# Reading a nanobody interface on an Rrf2 family regulator

The surface this nanobody covers is built mostly from helices, with loops alongside, and it mixes acidic and basic side chains with small nonpolar patches. It belongs to an Rrf2 family transcriptional regulator from Ktedonobacterales.

Target sequence: MDSHLLANTGWFRIAVQSLVLLAETDGLCKSATIAQELKAHATFLRRVMVSLVQAQIVEAREGRDGGYRLARPPESITLADVYRATRGVCQVEGSASRDISSNARVQQAFSEITCEIEHSFLALLERYTIASLMEKTPNPLNMN

Starting nanobody: EVQLVESGGGLVQAGGSLRLSCVASGITIGGFSVAWYRQPPGNERDWVATINATGTFYADSVKGRFTVSRDNAKNTLYLQMNSLEPEDTATYYCWDFYSQIWGQGTLVTVSS

Here is the predicted structure of the unmutated complex.
């Protein structure tokens, strides 16, 4: 059941929402609880959490009393860090459709442009943190 | 191809200072979060400090004693460690959030 050829935007959005929830929670939070709060498919959320653990953004603890928590303060976690954790590096689209020189040149140019766009997007995301998102959500009913 | 190399560790007396370096090759470390972690003997790796576009951040146990910085021209991350305590004894690693790689580590031993 590998359906995670889904849009990277979905992974990023769920990752960000999960981290805000963890930042608002004292102690450990189980993946089932996070999935319920975000109304996300449990398998999908679990894969997102694995990526965040691998990226050193989240700590996992095993066992009956286990769960997840932030590995670092929310003010130290940029949205660029989260985006990178939920996607691979900028890909050089290479080689799948081979036409002679003209298609190869177009594919190369398109890959260079899309990488430039992605780097620009990441540069904007570097300016925002999980904490800054919490500041932009002024509804006190979301916070207890 | 992509490599992070830590250096500057050694044996130091409590109260002393060390400066660690992490030199990157094959990547540029100035655009994303980079961090120091440490692994005390027989324990798991713990976060120490992060530098990113928004500032510098420290674990509570090292605030006021450690300073993280970077020199983009030298593609190097630094950790200045002052007022060292025996509890700071660990292998120190750098971590690059973009490439998601660890360095090889440099050992710091603080004797009482």
């Amino acid at each position: 059941m590998d359906s995670h050829l889904l849009a990277n935007t979905g992974w990023f959005r769920i990752a960000v929402q999960s981290l805000v929830l963890l930042a608002e929670t004292d102690g450990l939070c189980k993946s089932a609880t996070i999935a319920q709060e975000l109304k996300a498919h449990a398998t999908f959320l679990r894969r997102v959490m694995v990526s965040l653990v691998q990226a050193q953004i989240v700590e996992a603890r095993e066992g009956r009393d286990g769960g997840y928590r932030l590995a670092r303060p929310p003010e130290s976690i940029t949205l660029a860090d989260v985006y990178r954790a939920t996607r691979g590096v900028c890909q050089v689209e290479g080689s799948a459709s081979r036409d002679i020189s003209s298609n190869a040149r177009v594919q190369q140019a398109f890959s260079e442009i899309t990488c430039e766009i992605e780097h620009s997007f990441l540069a904007l995301l570097e300016r925002y943190t999980i904490a800054s998102l919490m500041e932009k959500t002024p509804n006190p009913l979301n916070m207890n | 191809e992509v490599q992070l190399v830590e250096s500057g560790g050694g044996l130091v007396q409590a109260g002393g200072s060390l400066r660690l370096s992490c030199v990157a090759s094959g990547i540029t470390i100035g655009g994303f979060s980079v961090a120091w972690y440490r692994q005390p003997p027989g324990n798991e790796r713990d976060w120490v400090a992060t530098i990113n576009a928004t500032g510098t951040f420290y674990a509570d146990s090292v605030k006021g004693r450690f300073t993280v910085s970077r020199d983009n021209a030298k593609n190097t991350l630094y950790l200045q460690m002052n007022s060292l305590e025996p509890e700071d004894t660990a292998t120190y690693y750098c971590w690059d959030f973009y490439s998601q790689i660890w360095g090889q580590g440099t050992l710091v031993t603080v004797s009482s």

All structures and substitution effects here are inferred from computer predictions, not measured. Residues are numbered sequentially along each chain, without an antibody numbering scheme.

All three binding loops take part at the start. CDR1 meets the target around Ala80 and Asp81, CDR2 around Ser76 and Thr129, and CDR3 around Gln56 and Arg84. Each mutant is made from, and compared with, the best design so far, called the reference.

## CDR3 and CDR1 along the Asp81–Arg84 helix

Changing the binder's Tyr98 to Phe is predicted to be affinity-neutral. Both residues lie against target Arg84 and hydrogen-bond to it through their own backbone, which needs no hydroxyl. Phe also reaches target Val89 and His119, to no evident benefit, so the starting design remains the reference.

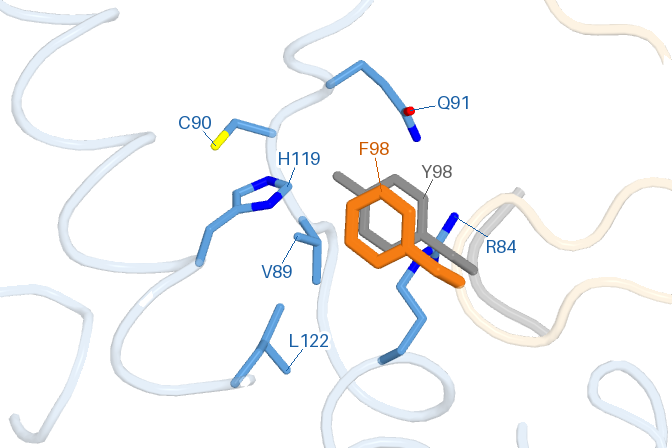
Tyr98 to Phe near target Arg84, Val89 and His119, with the old side chain gray, the new one orange and target residues blue. The close-ups each come from a single predicted structure, whose polar contacts are dashed; the text counts only contacts that most of the models share.

With Ser33 changed to Asp, the binder is expected to bind far less strongly. Serine hydrogen-bonds to target Asp81, whereas the mutant cannot be placed reliably on the target. A carboxylate here would probably repel Asp81, besides removing a hydrogen-bond donor.

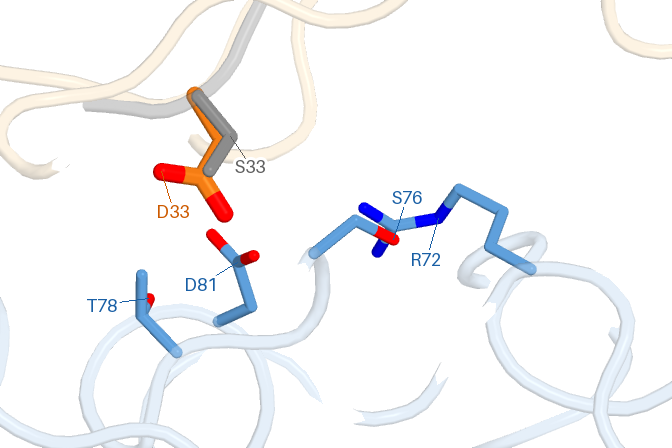
Ser33 to Asp, laid onto the reference pose beside target Arg72, Thr78 and Asp81.

I'd call Ser33 to Pro a heavy loser for predicted binding. No dependable pose emerges, although this time no charge is added. Proline has no hydroxyl to offer target Asp81, and its ring may also distort the binder's backbone.

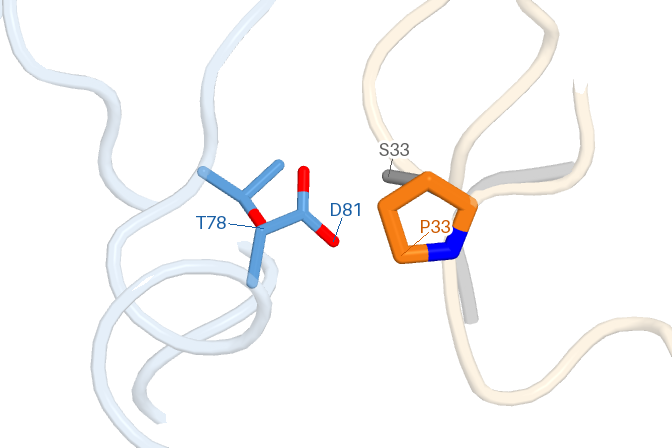
Ser33 to Pro, laid onto the reference pose beside target Thr78 and Asp81.

Modeling suggests that Gln100 to Gly costs the binder much of its affinity. Glutamine rests against target Ala55 and Arg84, and without it the binder's placement is uncertain. Glycine removes that contact surface and may make CDR3 more flexible.

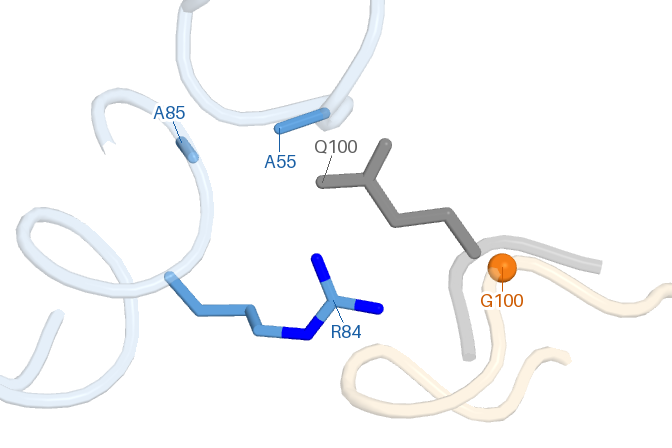
Gln100 to Gly, with target Ala55, Arg84 and Ala85.

## Along the His119–Arg127 helix

The Gly31 to Arg substitution is predicted to enhance affinity. Glycine only grazes target Glu126, while arginine extends lightly along target His119, Ala123 and Glu126. A positive charge near the glutamate plausibly helps, although no firm salt bridge appears. Arg31 is carried into the new reference.

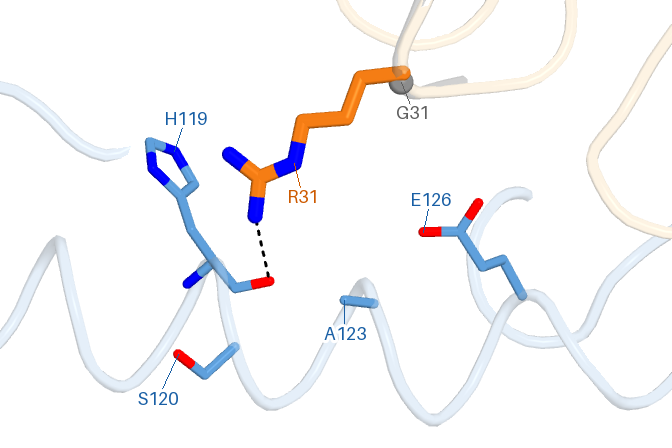
Gly31 to Arg, with target His119, Ala123 and Glu126.

If Tyr98 is changed to Met, the binder is expected to bind about as strongly. In this reference, tyrosine contacts target Arg84, His119 and Leu122 and hydrogen-bonds to His119. Methionine gives up His119 but keeps the other contacts, including the backbone bond to Arg84. A flexible nonpolar chain seems adequate here, but Tyr98 stays.

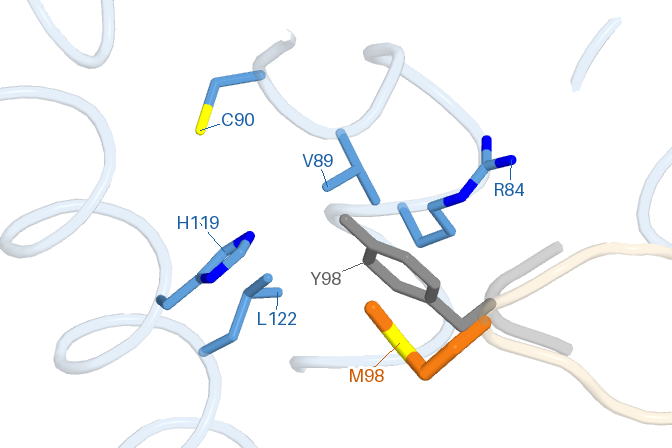
Tyr98 to Met, with target Arg84, His119 and Leu122.

I'd call Val34 to Met together with Thr54 to Val a predicted winner. Binder position 34 has no consistent target contact before or after. Val54 sits against target Arg127 and Thr129 as threonine does, and the binder's Arg31 now settles against target Glu126.

Valine replaces threonine's hydroxyl with a methyl group, which may suit the carbon portions of its neighbors, while Met34 could act indirectly on CDR1. Their contributions cannot be separated, and both enter the reference.

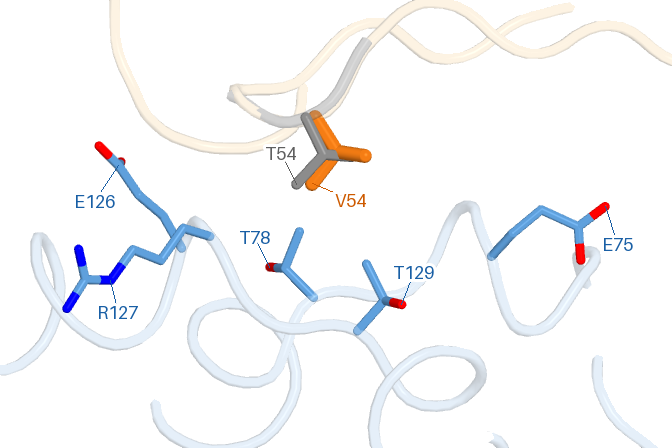
Thr54 to Val, with target Glu126, Arg127 and Thr129.

## The Glu75–Thr78 stretch and its surroundings

With Phe57 to Val and Ser99 to Ala, modeling suggests the binder loses affinity. Valine keeps phenylalanine's contacts with target Glu75 and Ser76 and adds Pro73, while residue 99 only brushes target Arg84 in either form. Elsewhere, the binder's Asn52 loses its hydrogen bond to the target's Ser76 backbone, and binder Arg31 and Phe97 lose their packing against target Glu126 and Gln56, respectively. The pair may subtly change how the loops sit.

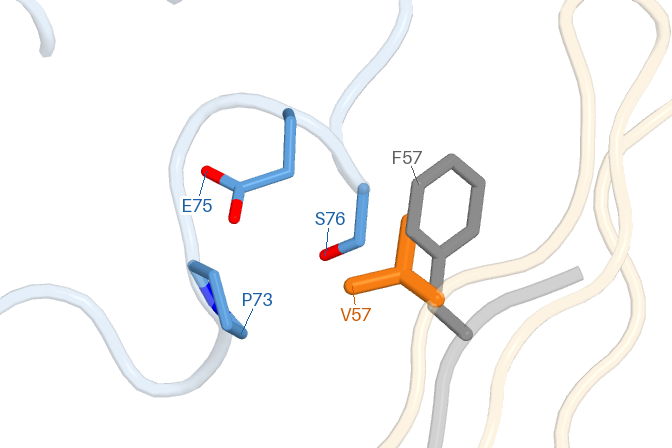
Phe57 to Val, with target Pro73, Glu75 and Ser76.

Combining Arg31 to Asn with Ser33 to Lys sharply reduces predicted affinity. The original residues touch target Glu126 and hydrogen-bond to target Asp81, respectively, but the mutant has no trustworthy pose. Lysine might look like a natural partner for aspartate, yet it may be too long for a space that fits serine. Losing Arg31 could also contribute.

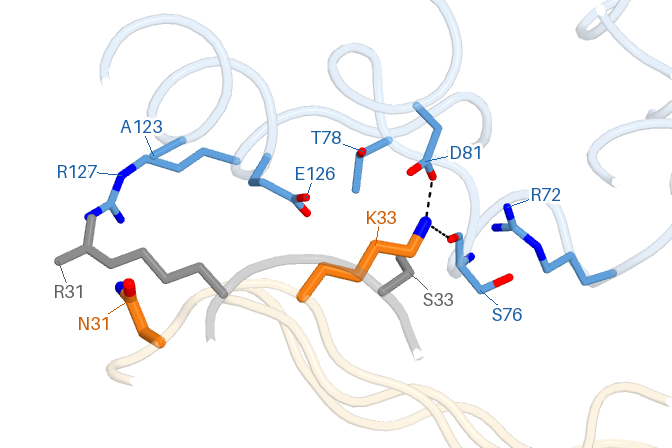
Arg31 to Asn and Ser33 to Lys, with target Thr78, Asp81 and Glu126.

Given Asn52 to Asp and Phe97 to Tyr, the binder is expected to bind far more weakly. In the reference, Asn52 bonds to the target's Ser76 backbone and touches Thr78, while Phe97 lies against target Gln56, Arg72 and Asp81. The mutant's contacts cannot be assigned with confidence. Aspartate lacks asparagine's amide donor, and tyrosine's hydroxyl needs extra room, so either could be responsible.

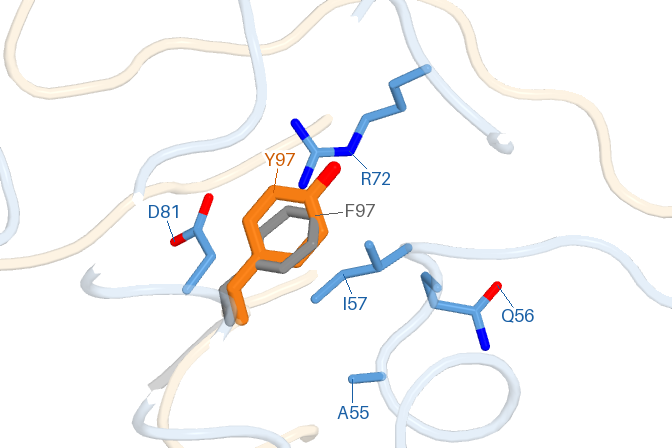
Phe97 to Tyr, laid onto the reference pose beside target Gln56, Arg72 and Asp81.

I'd count Asn52 to Ser as a loser for computed binding. The bond to the target's Ser76 backbone disappears, and contact with Thr78 becomes marginal. Binder Arg31 also loses its packing against target Glu126, as does binder Tyr98 against target Arg84 and Leu122. Serine can donate a hydrogen bond but is probably too short to make this one.

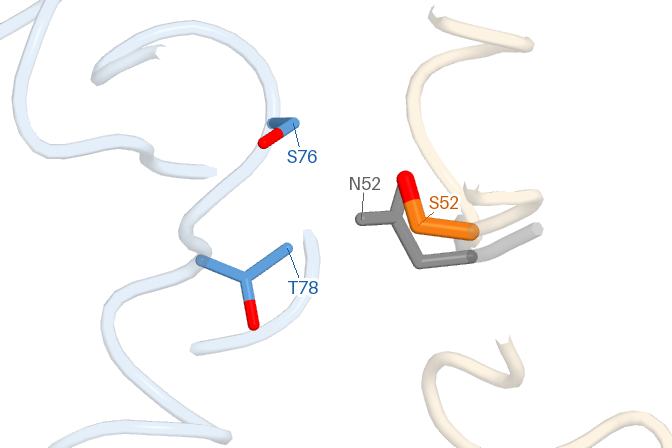
Asn52 to Ser, with target Ser76 and Thr78.

Modeling indicates that Phe57 to Tyr plus Tyr98 to His causes a large loss of affinity. Tyr57 keeps the contacts with target Glu75 and Ser76 and adds a hydrogen bond to the Glu75 backbone. His98 retains only its backbone bond to target Arg84, losing the packing against Arg84, His119 and Leu122 and the bond to His119. Those losses may outweigh the new bond, although neither substitution is tested alone.

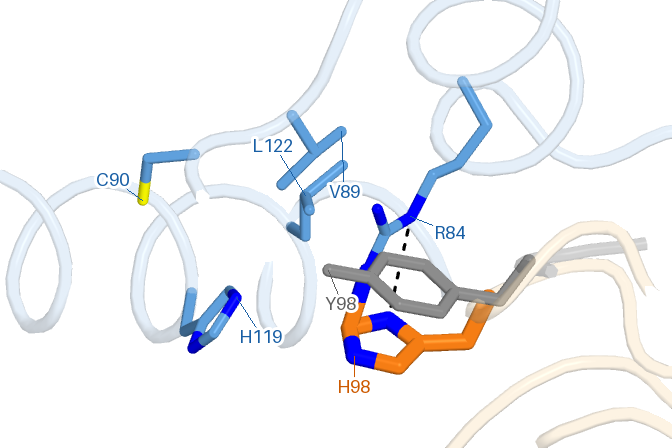
Tyr98 to His, with target Arg84, His119 and Leu122.

## The center of the interface and its flanks

The mutant carrying Phe32 to Leu and Asn52 to Asp has greatly reduced predicted affinity. It yields no reliable arrangement on the target. Leucine may cover target Ala80 and Leu122 less well than the ring does, and aspartate probably cannot replace asparagine's bond to the target's Ser76 backbone. Both Asp52 mutants fare badly, which is suggestive, but each carries a second substitution.

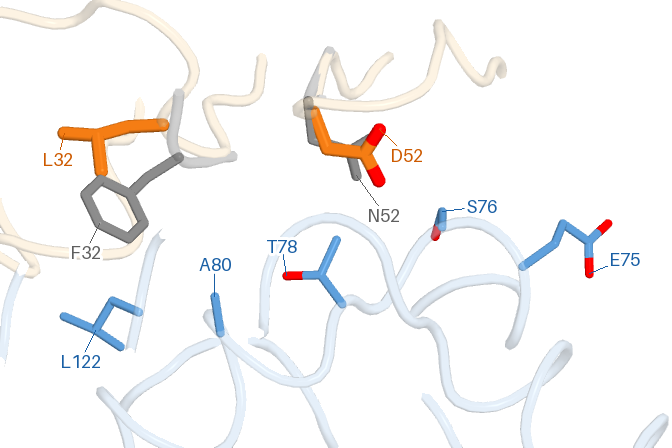
Phe32 to Leu and Asn52 to Asp, laid onto the reference pose beside target Ser76, Thr78, Ala80 and Leu122.

With Phe97 to Gly and Ser99 to Ala, the binder is expected to bind more strongly. The ring's contacts with target Gln56, Arg72 and Asp81 vanish, and Gly97 merely skims target Arg84, as residue 99 does before and after. The binder's Phe32 trades target Leu122 for Asp81 and Arg84, while binder Arg31 loosens from target Glu126.

Removing one ring may let another settle against the central helix, so a residue with several contacts is not necessarily the best occupant of its position. That explanation is an inference, and the gain belongs to the pair. Both substitutions join the reference.

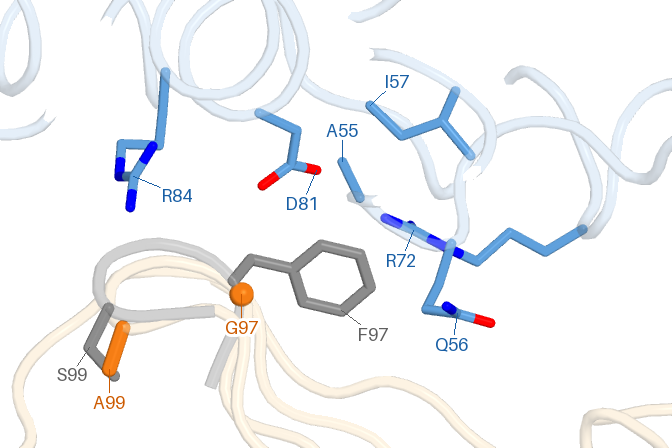
Phe97 to Gly and Ser99 to Ala, with target Gln56, Arg72, Asp81 and Arg84.

I'd call Arg31 to Gly with Phe57 to Met a predicted loser by a wide margin. Neither new residue keeps a steady hold on the target, so the light touch on its Glu126 and the packing against its Glu75 and Ser76 are gone. Binder Tyr37 also loses a hydrogen bond to the target's Gln56 backbone, and binder Tyr98 no longer lies against target Arg84. Weakening these flanking contacts may unsettle the rest.

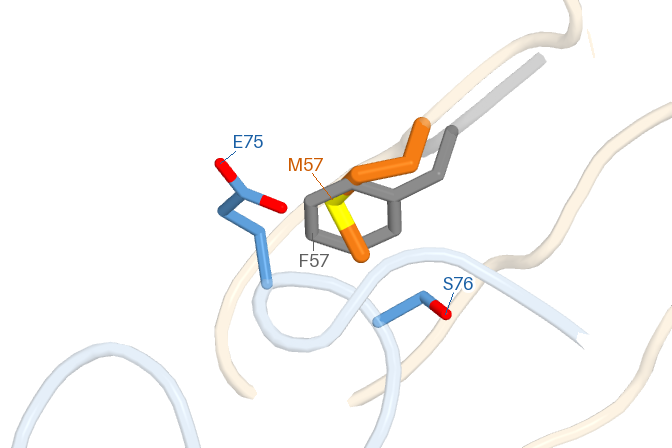
Phe57 to Met, with target Glu75 and Ser76.

When Tyr98 to Phe is made in the present reference, modeling suggests the binder loses affinity. Tyrosine here touches target Arg84 and Val89 and hydrogen-bonds to Arg84 and His119. In the mutant the pose shifts: Phe98 meets target Leu28, and its backbone bonds to target Arg69. Binder Tyr37 loses its bond to target Gln56, and binder Ala53 and Val54 come away from target Glu126 and Arg127.

The same substitution is neutral in the starting design, which lacks the His119 bond. Yet Met98 gives up that bond at no evident cost in an intermediate design, so the hydroxyl's value seems to depend on the surrounding sequence.

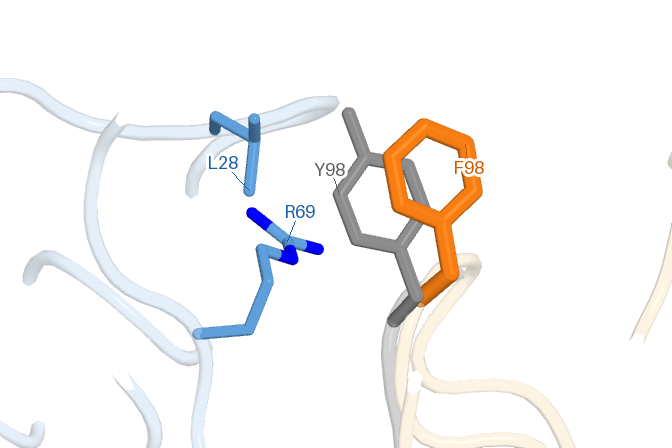
Tyr98 to Phe, with the reference binder laid onto the new pose beside target Leu28 and Arg69.

Asn52 to Lys paired with Phe57 to Leu is predicted to be strongly affinity-reducing. No convincing complex emerges. Lysine may be too long to reproduce asparagine's fit at target Ser76 and Thr78, and leucine lacks the flat face that phenylalanine presents to target Glu75 and Ser76.

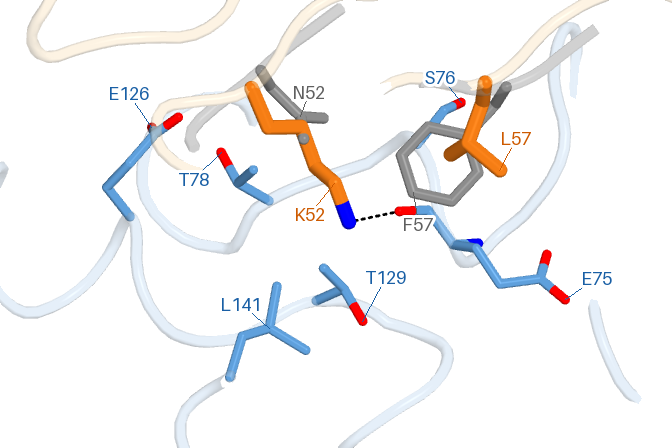
Asn52 to Lys and Phe57 to Leu, with target Glu75, Ser76 and Thr78.

After Ser33 to Val and Phe57 to Tyr, the binder is expected to bind much less strongly. Its position is too uncertain to show whether the new ring still covers target Glu75 and Ser76. Valine's side chain cannot hydrogen-bond to target Asp81, which fits the poor showing of the other Ser33 replacements, but Tyr57 may share the blame.

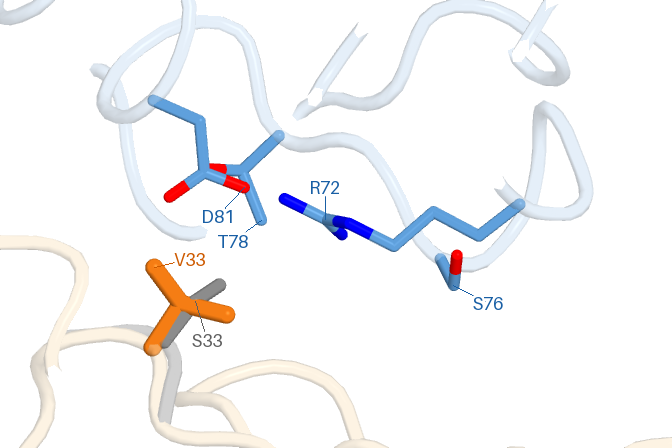
Ser33 to Val, laid onto the reference pose beside target Arg72, Thr78 and Asp81.

## The whole interface

The best design overall carries Gly31 to Arg, Val34 to Met, Thr54 to Val, Phe97 to Gly and Ser99 to Ala. Its predicted binding is far better than the starting design's, and its interface is modeled with confidence.

Final nanobody: EVQLVESGGGLVQAGGSLRLSCVASGITIGRFSMAWYRQPPGNERDWVATINAVGTFYADSVKGRFTVSRDNAKNTLYLQMNSLEPEDTATYYCWDGYAQIWGQGTLVTVSS

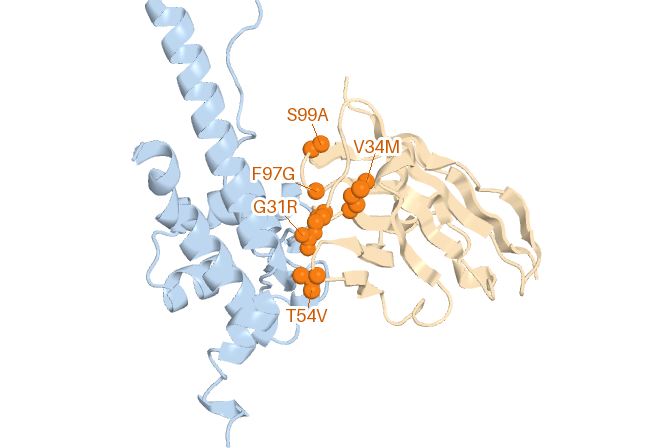
The final complex, with the target pale blue, the binder pale orange and side chains that differ from the start as orange spheres.

The predictions favor two compact, uncharged hydrogen-bonding residues on the binder: Ser33 facing target Asp81, and Asn52 facing the target's Ser76 backbone. They also favor keeping Gln100 against target Ala55 and Arg84, and, in the final setting, Tyr98 linking target Arg84, Val89 and His119.

Around these, the favored binder places Phe32 on the target's central helix and Phe57 over target Glu75 and Ser76, although neither is changed in isolation. Its aromatic Tyr37, Trp95 and Trp102 gather around target Gln56, and its Trp47 covers target Arg72 and Pro73, all untested by substitution. The modeled gains come from a positive Arg31 near target Glu126, nonpolar Met34 and Val54 together, and small Gly97 and Ala99 together.

The predictions argue against charge or added bulk at binder positions 33 and 52, shortening Asn52 or Gln100, and the tested combinations that replace Phe57. They favor preserving the hydrogen bonds to the target's Ser76, Asp81 and Arg84 while adjusting the packing around them.